An asparagine on a helix, with a leucine beside it, is the landmark of this site on a NIPSNAP family protein from Bacillota. Acidic side chains lie nearby, along with a hydrophobic patch of isoleucine and leucine. The binder is a nanobody, numbered sequentially along its chain. Every structure and every effect on binding described here is computed, not measured.

Target: MIYELRTYYIKPGKMVDIHNRFSNLTIDLFKKHGMNILDFWEDAEGKNIIYYIIEHKDMEAREQHFNSFKKDPEWIEGKRISELNGPIVEKVESVFMKRVPYSPFNKTV

Starting nanobody: QVQLVETGGGLVQPGGSLRLSCTASGFTSDFKFMTWYRQAPGKQRELVAVIAIKNGGTNYTDSVRGRFTISRDNTKNMVYLQMNSLKPEDTAVYYCNVGLSPSWGQGTQVTVSS

Predicted structure:
């Protein structure tokens, strides 16, 4: 298992827009394309930043699932609709991580 | 196949109001959004308003924000556009749409005449 921390830097005035897009569209589409979201957060100090973590089997699964998501016409159209007054996201950063053996949230199978 | 029927257009003076209605039927898949578009003569069709099915969240193009209100009824298959403070620039054929439907209705003409 690998974990991807995604950090979204949101354009000024667009935090409501990004929350609406995640809740109405993106989370459902991630699930449709086989991506397991662990949780979502916003910056606790009022910065225009969203964080979330995706669990992937490996890098190959991540590329396959993310590529199929990006090509989904439902995503393409829903993104276009959500951005009717311009772009929402300034940039996205991605960090790939492994769970360490001492994690209190380690799932043994 | 989705069938879309728009009603409620008409001729109105500047500053007037109209309420457009849209009935969507014949659908075979879920949608996440219902939308209103408009097309003025010689212009491209533009998105005007959107409502999300899941949580009812709305958004508007800046030219109509504060004047137009999109809403839907409890059936989730009817959508409305309340248009207030109408301007001559709002003159267009108005179309609704649902999801990724490639089909369009006939639209409803809105004419704002000074």
């Amino acid at each position: 298992m690998i974990y991807e921390l995604r950090t979204y830097y949101i354009k000024p005035g667009k935090m409501v827009d990004i929350h609406n897009r995640f809740s109405n569209l993106t989370i459902d589409l991630f699930k449709k394309h086989g991506m397991n979201i662990l949780d979502f957060w916003e910056d606790a100090e009022g910065k225009n930043i969203i964080y979330y973590i995706i669990e992937h089997k490996d890098m190959e699964a991540r590329e396959q699932h993310f590529n199929s998501f990006k090509k989904d016409p439902e995503w393409i159209e829903g993104k276009r609709i959500s951005e009717l007054n311009g772009p929402i996201v300034e940039k996205v950063e991605s960090v790939f991580m492994k769970r360490v053996p001492y994690s209190p949230f380690n799932k043994t199978v | 196949q989705v069938q879309l029927v728009e009603t409620g257009g008409g001729l109105v003076q500047p500053g007037g109001s109209l309420r457009l209605s849209c009935t969507a039927s014949g659908f075979t898949s879920d949608f996440k959004f219902m939308t209103w578009y408009r097309q003025a003569p010689g212009k491209q069709r533009e998105l005007v308003a959107v409502i999300a099915i899941k949580n009812g969240g709305t958004n508007y193009t800046d030219s109509v924000r504060g004047r137009f209100t999109i809403s839907r009824d409890n059936t989730k298959n009817m959508v409305y556009l309340q248009m207030n403070s109408l301007k001559p620039e709002d003159t267009a054929v108005y179309y609704c749409n649902v999801g990724l439907s490639p089909s369009w209705g006939q639209g409803t003409q809105v004419t704002v005449s000074s």

Each mutant changes the nanobody and is compared with the template, the best design so far.

## Tyrosine at 59

How does N59Y fare in CDR2? It is strongly disfavored by the calculation. Asn59 rests against the target's Leu84, whereas the mutant cannot be placed reliably on the target. The ring may be too bulky here.

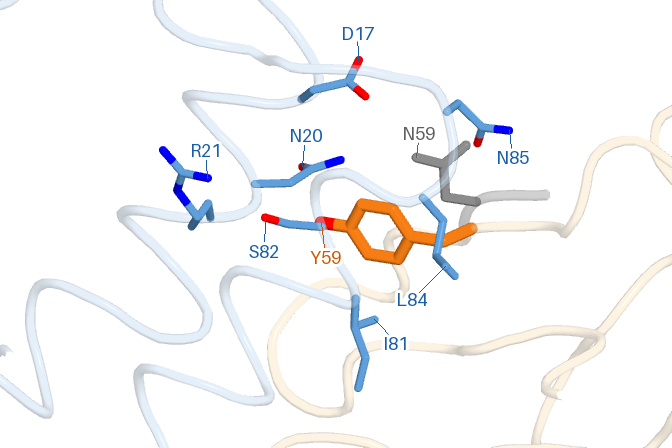
N59Y near the target's Asp17, Leu84 and Asn85, with the old side chain gray, the new one orange and target residues blue. Only one of the repeated predictions is pictured each time, with dashes for its possible hydrogen bonds; only those that persist from model to model count as bonds in the text.

## Reworking CDR2

What comes of A52S+K54T+N55R? The calculation strongly disfavors it. In the template, Ala52 touches the target's Asn24 and Asn55 hydrogen-bonds to it, while Lys54 bonds to the target's Ser23 backbone and pairs with Asp28. No dependable complex emerges, and this mutant alone cannot show which change is responsible.

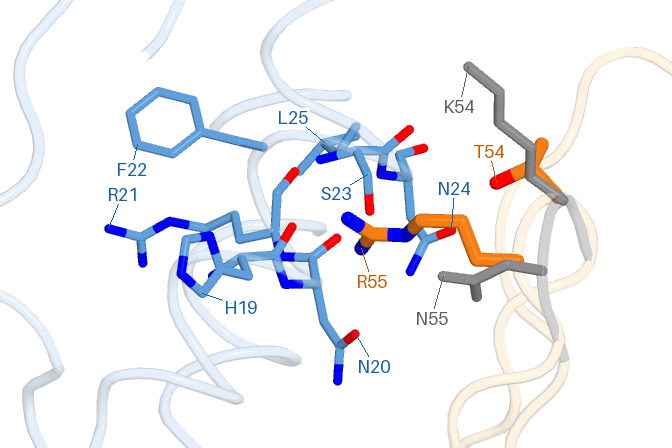
K54T and N55R, overlaid on the template's pose, near the target's Ser23, Asn24 and Leu25.

## CDR1 and CDR2 together

And F33L+A52S+N55Y? This combination is heavily disfavored, with no trustworthy binding mode. It alters Phe33, which lies against the target's Leu25, along with Ala52 and Asn55 at the neighboring Asn24. Their effects cannot be separated here.

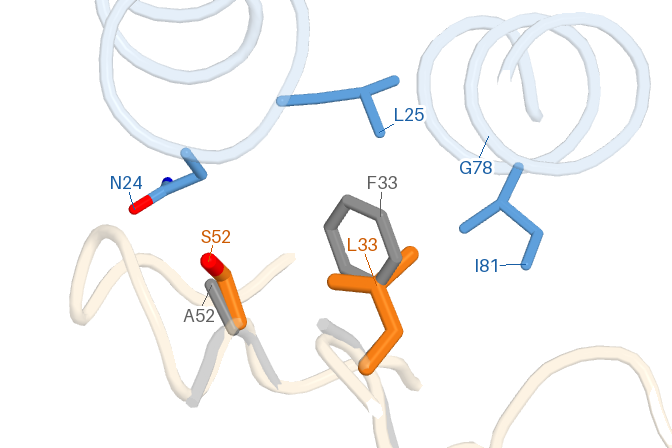
F33L and A52S, overlaid on the template's pose, near the target's Asn24, Leu25 and Ile81.

## Proline at 59

What does N59P do? The calculation disfavors it by a wide margin. Asn59's contact with the target's Leu84 gives way to an uncertain placement of the whole nanobody. Proline restricts the backbone and lacks an amide hydrogen, so it may distort this strand.

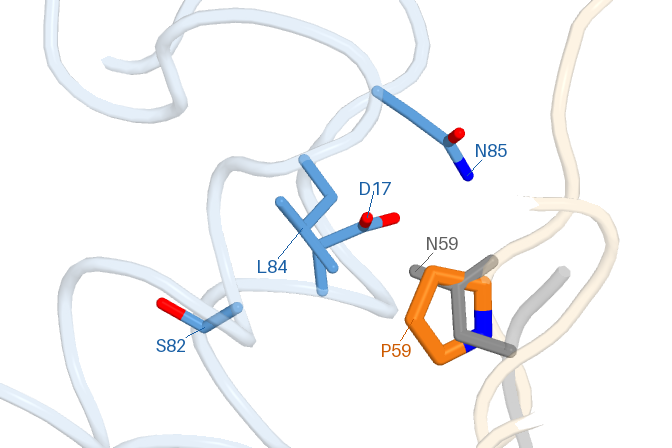
N59P near the target's Asp17, Leu84 and Asn85.

## Lysine at 31

How does F31K in CDR1 compare? It is strongly disfavored. Phe31 has no lasting contact with the target, yet the mutant yields no reliable complex. Contacts do not explain this, though the ring might support the loop's shape.

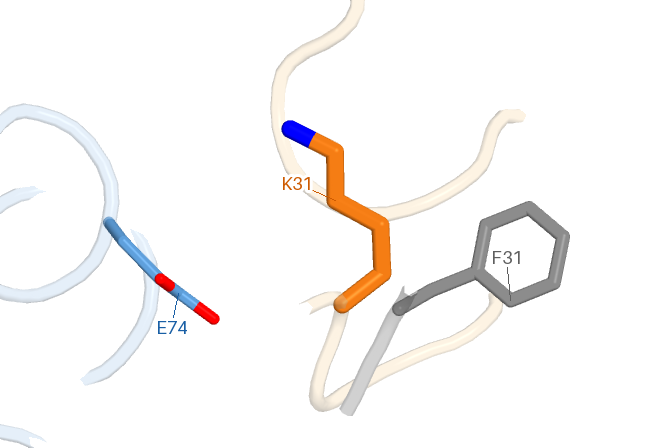
F31K near the target's Glu74.

## Leucine at 33

What happens with F33L alone? The calculation comes down heavily against it. Phe33 meets the target's Leu25, but with leucine the binding mode is unresolved. Hydrophobicity alone seems insufficient, and the ring's broad, flat surface may matter.

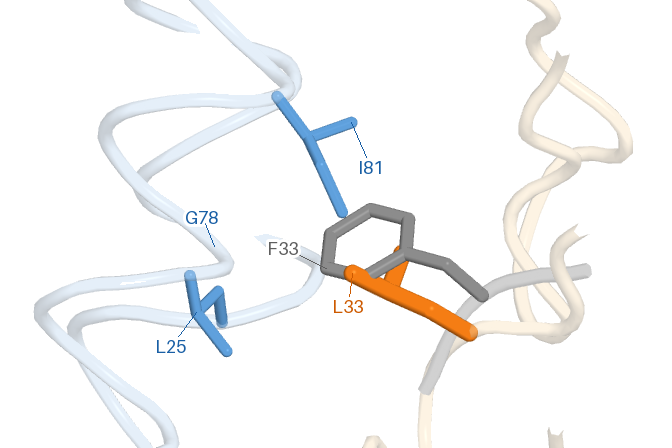
F33L near the target's Leu25, Gly78 and Ile81.

## Serine at 52

And A52S by itself? It is sharply disfavored. Ala52 sits against the target's Asn24, and adding a hydroxyl leaves no convincing complex, perhaps because the fit is tight. This change could suffice to explain both earlier combinations containing it.

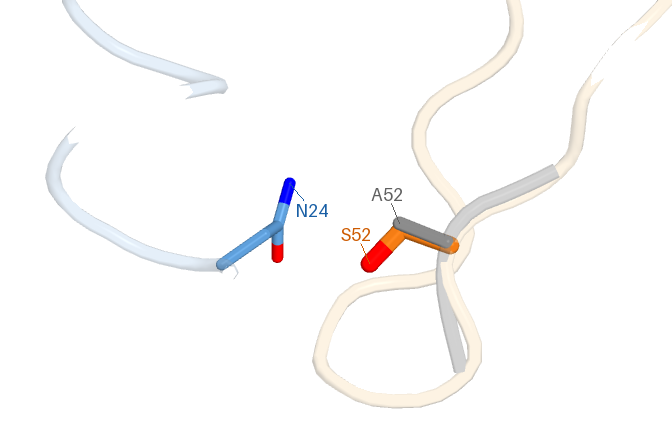
A52S, overlaid on the template's pose, beside the target's Asn24.

## Arginine at 32

What does K32R do in CDR1? It is favored by the calculation and becomes the template. Lys32 lies against the target's Leu25 and forms a salt bridge with Glu74. Arg32 keeps these contacts and also pairs with the target's Asp28, probably because its longer reach and broad charged tip can span both acids.

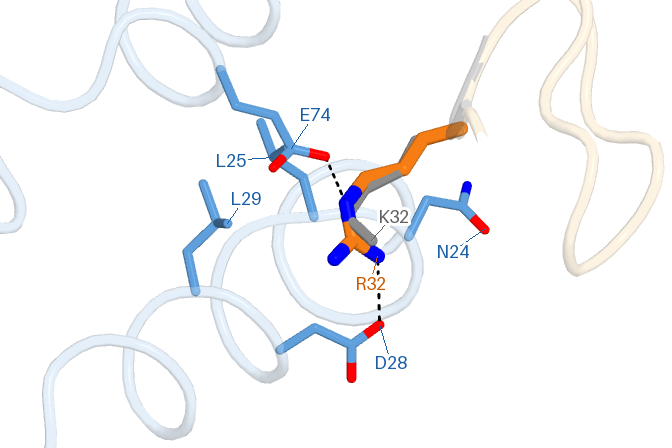
K32R among the target's Leu25, Asp28 and Glu74.

## Serine at 57

How does G57S fare in CDR2? The calculation strongly favors it, so it joins Arg32 in the template. Gly57 has no persistent target contact, whereas Ser57 hydrogen-bonds to the target's Asn24. A small hydroxyl plausibly complements that amide without crowding it.

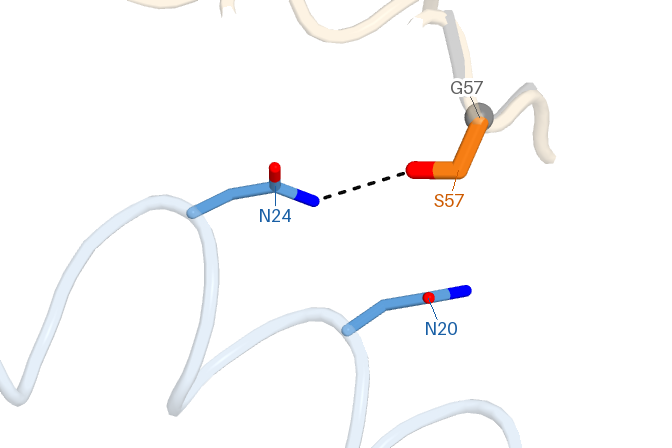
G57S near the target's Asn20 and Asn24.

## Isoleucine at 55

What follows from N55I? It is strongly disfavored. Asn55's hydrogen bond to the target's Asn24 is replaced by packing against Asn20, Ser23 and Asn24. Ser57 also loses its bond to Asn24, and Asn59 its contact with the target's Leu84, suggesting that CDR2 shifts.

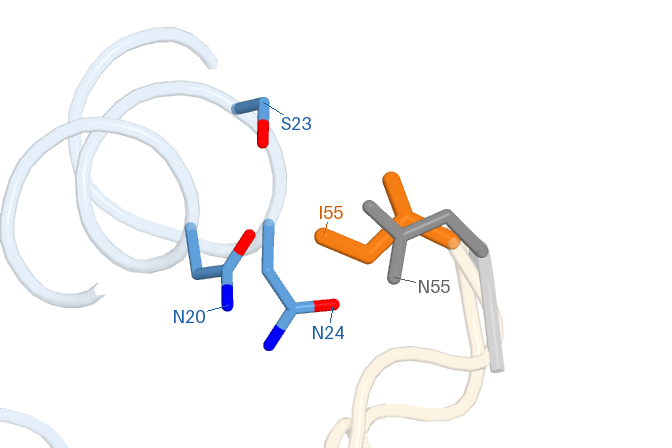
N55I near the target's Asn20, Ser23 and Asn24.

## Serine at 30

Does D30S in CDR1 matter? The calculation is essentially indifferent, and the template stays. Neither aspartate nor serine makes a sustained contact with the target, which fits the lack of effect.

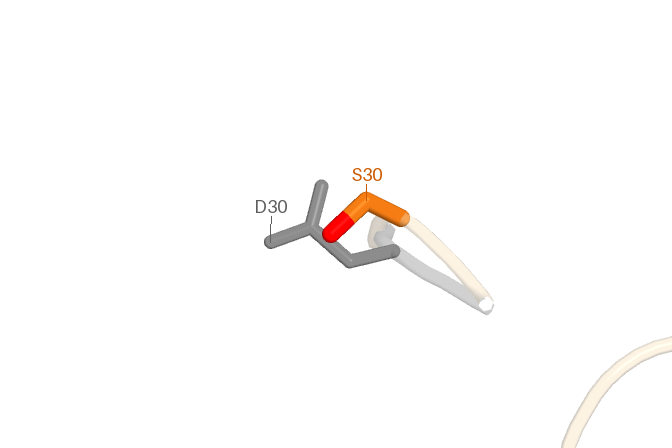
D30S, with no target residue close enough to be drawn.

## Positions 32, 52 and 57

What about R32K+A52H+S57L? It is heavily disfavored and has no dependable placement. It removes the arginine that pairs with the target's Asp28 and Glu74, enlarges the alanine against Asn24, and deletes the hydroxyl bonded to Asn24. Any of these could contribute.

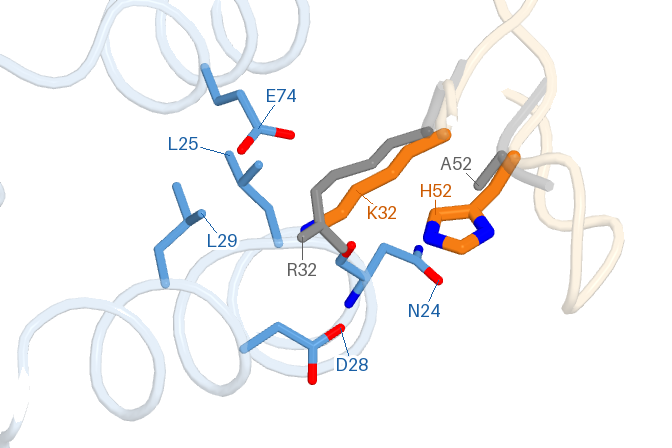
R32K and A52H, overlaid on the template's pose, near the target's Asn24, Asp28 and Glu74.

## Leucine at 55

How does N55L compare? It is neither favored nor disfavored, so Asn55 stays. Leu55 gives up the amide but packs against the target's Ser23 and Asn24, and hydrogen-bonds to Asn24 through the backbone. Ser57 gains packing and a hydrogen bond with the target's Asn20, and Phe33 reaches Ile81.

The amide therefore appears replaceable. Isoleucine may do so much worse because it branches right beside the backbone, unlike leucine and asparagine.

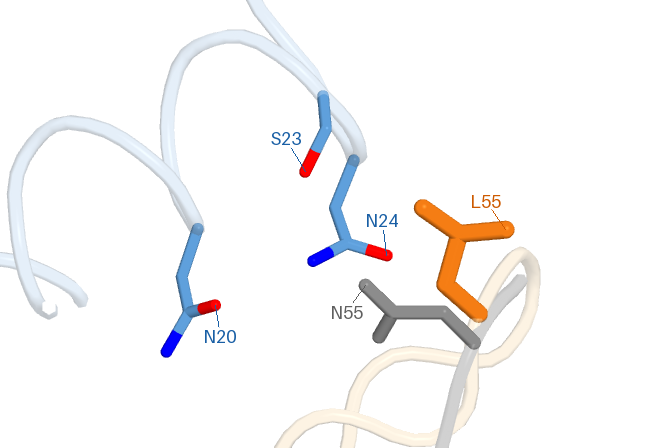
N55L near the target's Asn20, Ser23 and Asn24.

## Glutamine at 33

What is the effect of F33Q? The calculation strongly disfavors it. In this template Phe33 touches the target's Asn24 and Leu25, while the mutant has no credible binding mode. With leucine also disfavored, the ring itself looks important.

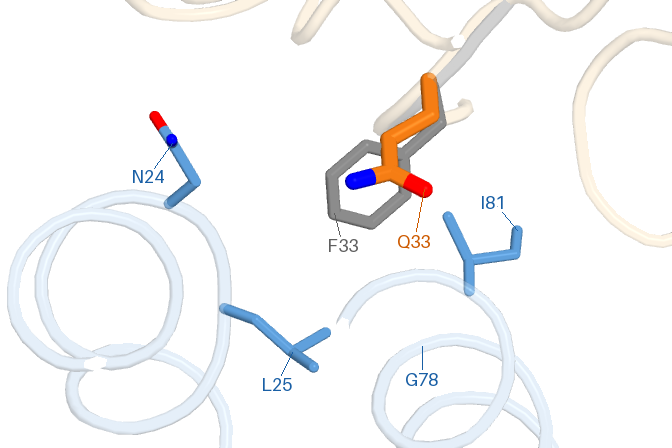
F33Q, overlaid on the template's pose, near the target's Asn24, Leu25 and Ile81.

## Tryptophan at 32

How does R32W fare? It is disfavored by a large margin. Trp32 lies against the target's Leu25, Leu29 and Glu74 but cannot form arginine's salt bridges with Asp28 and Glu74. Elsewhere, Asn55 gains a hydrogen bond to the target's Asn20, and Asn59 loses one to Asp17. Packing apparently cannot make up for the missing charge.

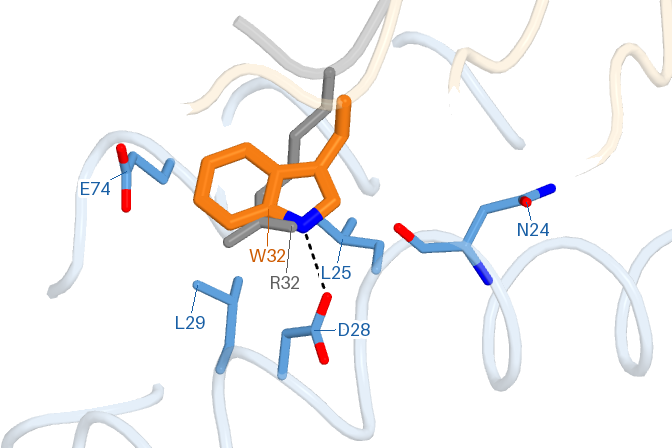
R32W among the target's Leu25, Asp28, Leu29 and Glu74.

## CDR2 and CDR3 together

What comes of G56N+G99T+P102T? The calculation favors it, and all three changes enter the template. Gly99 only grazes the target's Glu77, whereas Thr99 rests against it. Leu100's backbone gains a hydrogen bond to Glu77, and framework Thr61 meets the target's Leu84.

Positions 56 and 102 have no consistent target contact before or after. Thr99 is the only new residue with a direct contact, but no mutant isolates it, so the credit belongs to the set.

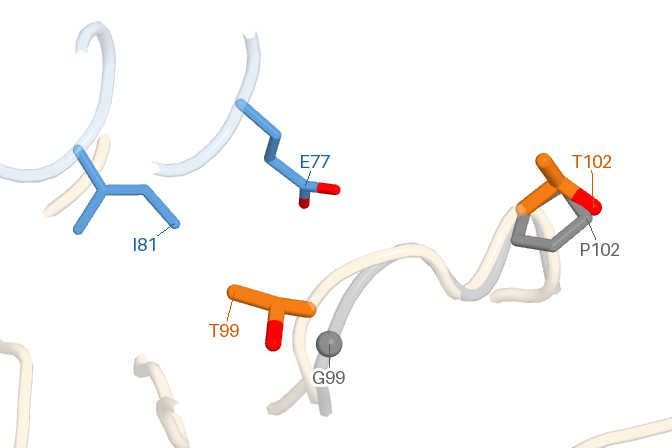
G99T and P102T, shown with the target's Glu77 and Ile81.

## Asparagine at 32

What does R32N do? It is disfavored by the calculation, and Arg32 stays. Asn32 still touches the target's Leu25 and hydrogen-bonds to Glu74, but the salt bridges to Asp28 and Glu74 disappear, as does Leu100's backbone bond to Glu77. A short, neutral amide seems an incomplete substitute between these acids.

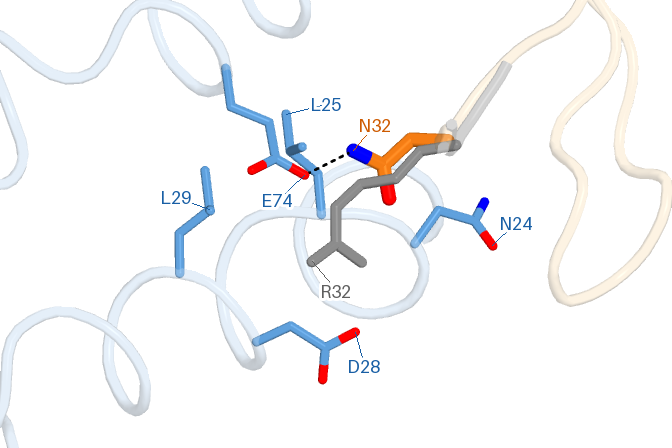
R32N among the target's Leu25, Asp28 and Glu74.

## The resulting design

The best design overall carries K32R+G56N+G57S+G99T+P102T. The calculation strongly favors it over the starting nanobody and models its interface with confidence.

Final nanobody: QVQLVETGGGLVQPGGSLRLSCTASGFTSDFRFMTWYRQAPGKQRELVAVIAIKNNSTNYTDSVRGRFTISRDNTKNMVYLQMNSLKPEDTAVYYCNVTLSTSWGQGTQVTVSS

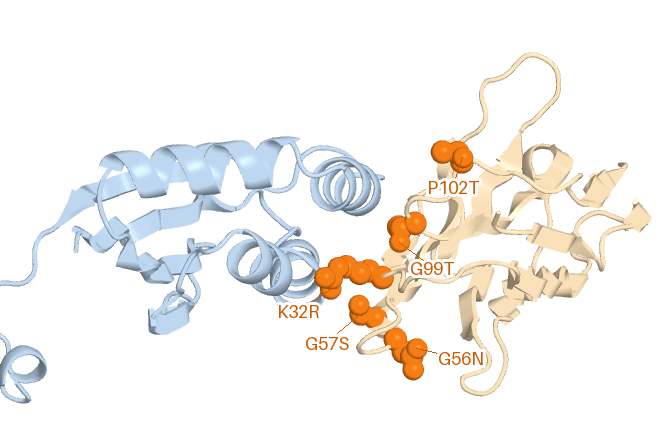
The whole final complex, with the target pale blue, the nanobody pale orange and the side chains that differ from the start as orange spheres.

## What the target wants

Around the target's Asn24, the predictions favor a close fit from CDR2: alanine at 52, a small hydrogen-bonding serine at 57, and asparagine or leucine at 55. At the target's Leu25 they favor the ring of Phe33, and between Asp28 and Glu74 a long positive side chain at 32, arginine more than lysine. Lys54 also pairs with Asp28, though it is never changed alone.

The target's Ile81 and Leu84 are covered by the nanobody's Leu47, Val50, Asn59 and Thr61. Framework Tyr37 hydrogen-bonds to the target's Arg80, and the backbone at 60 and 62 to Asn85. In CDR3, Thr99 and Leu100 lie against the target's Glu77, with Leu100 extending to Pro73 and Glu74. Of these positions, only 59 is tested individually.

The predictions argue against neutral tryptophan or asparagine at 32, leucine or glutamine at 33, serine at 52, isoleucine at 55, and tyrosine or proline at 59. They also favor keeping Phe31 over lysine, even without a lasting contact with the target.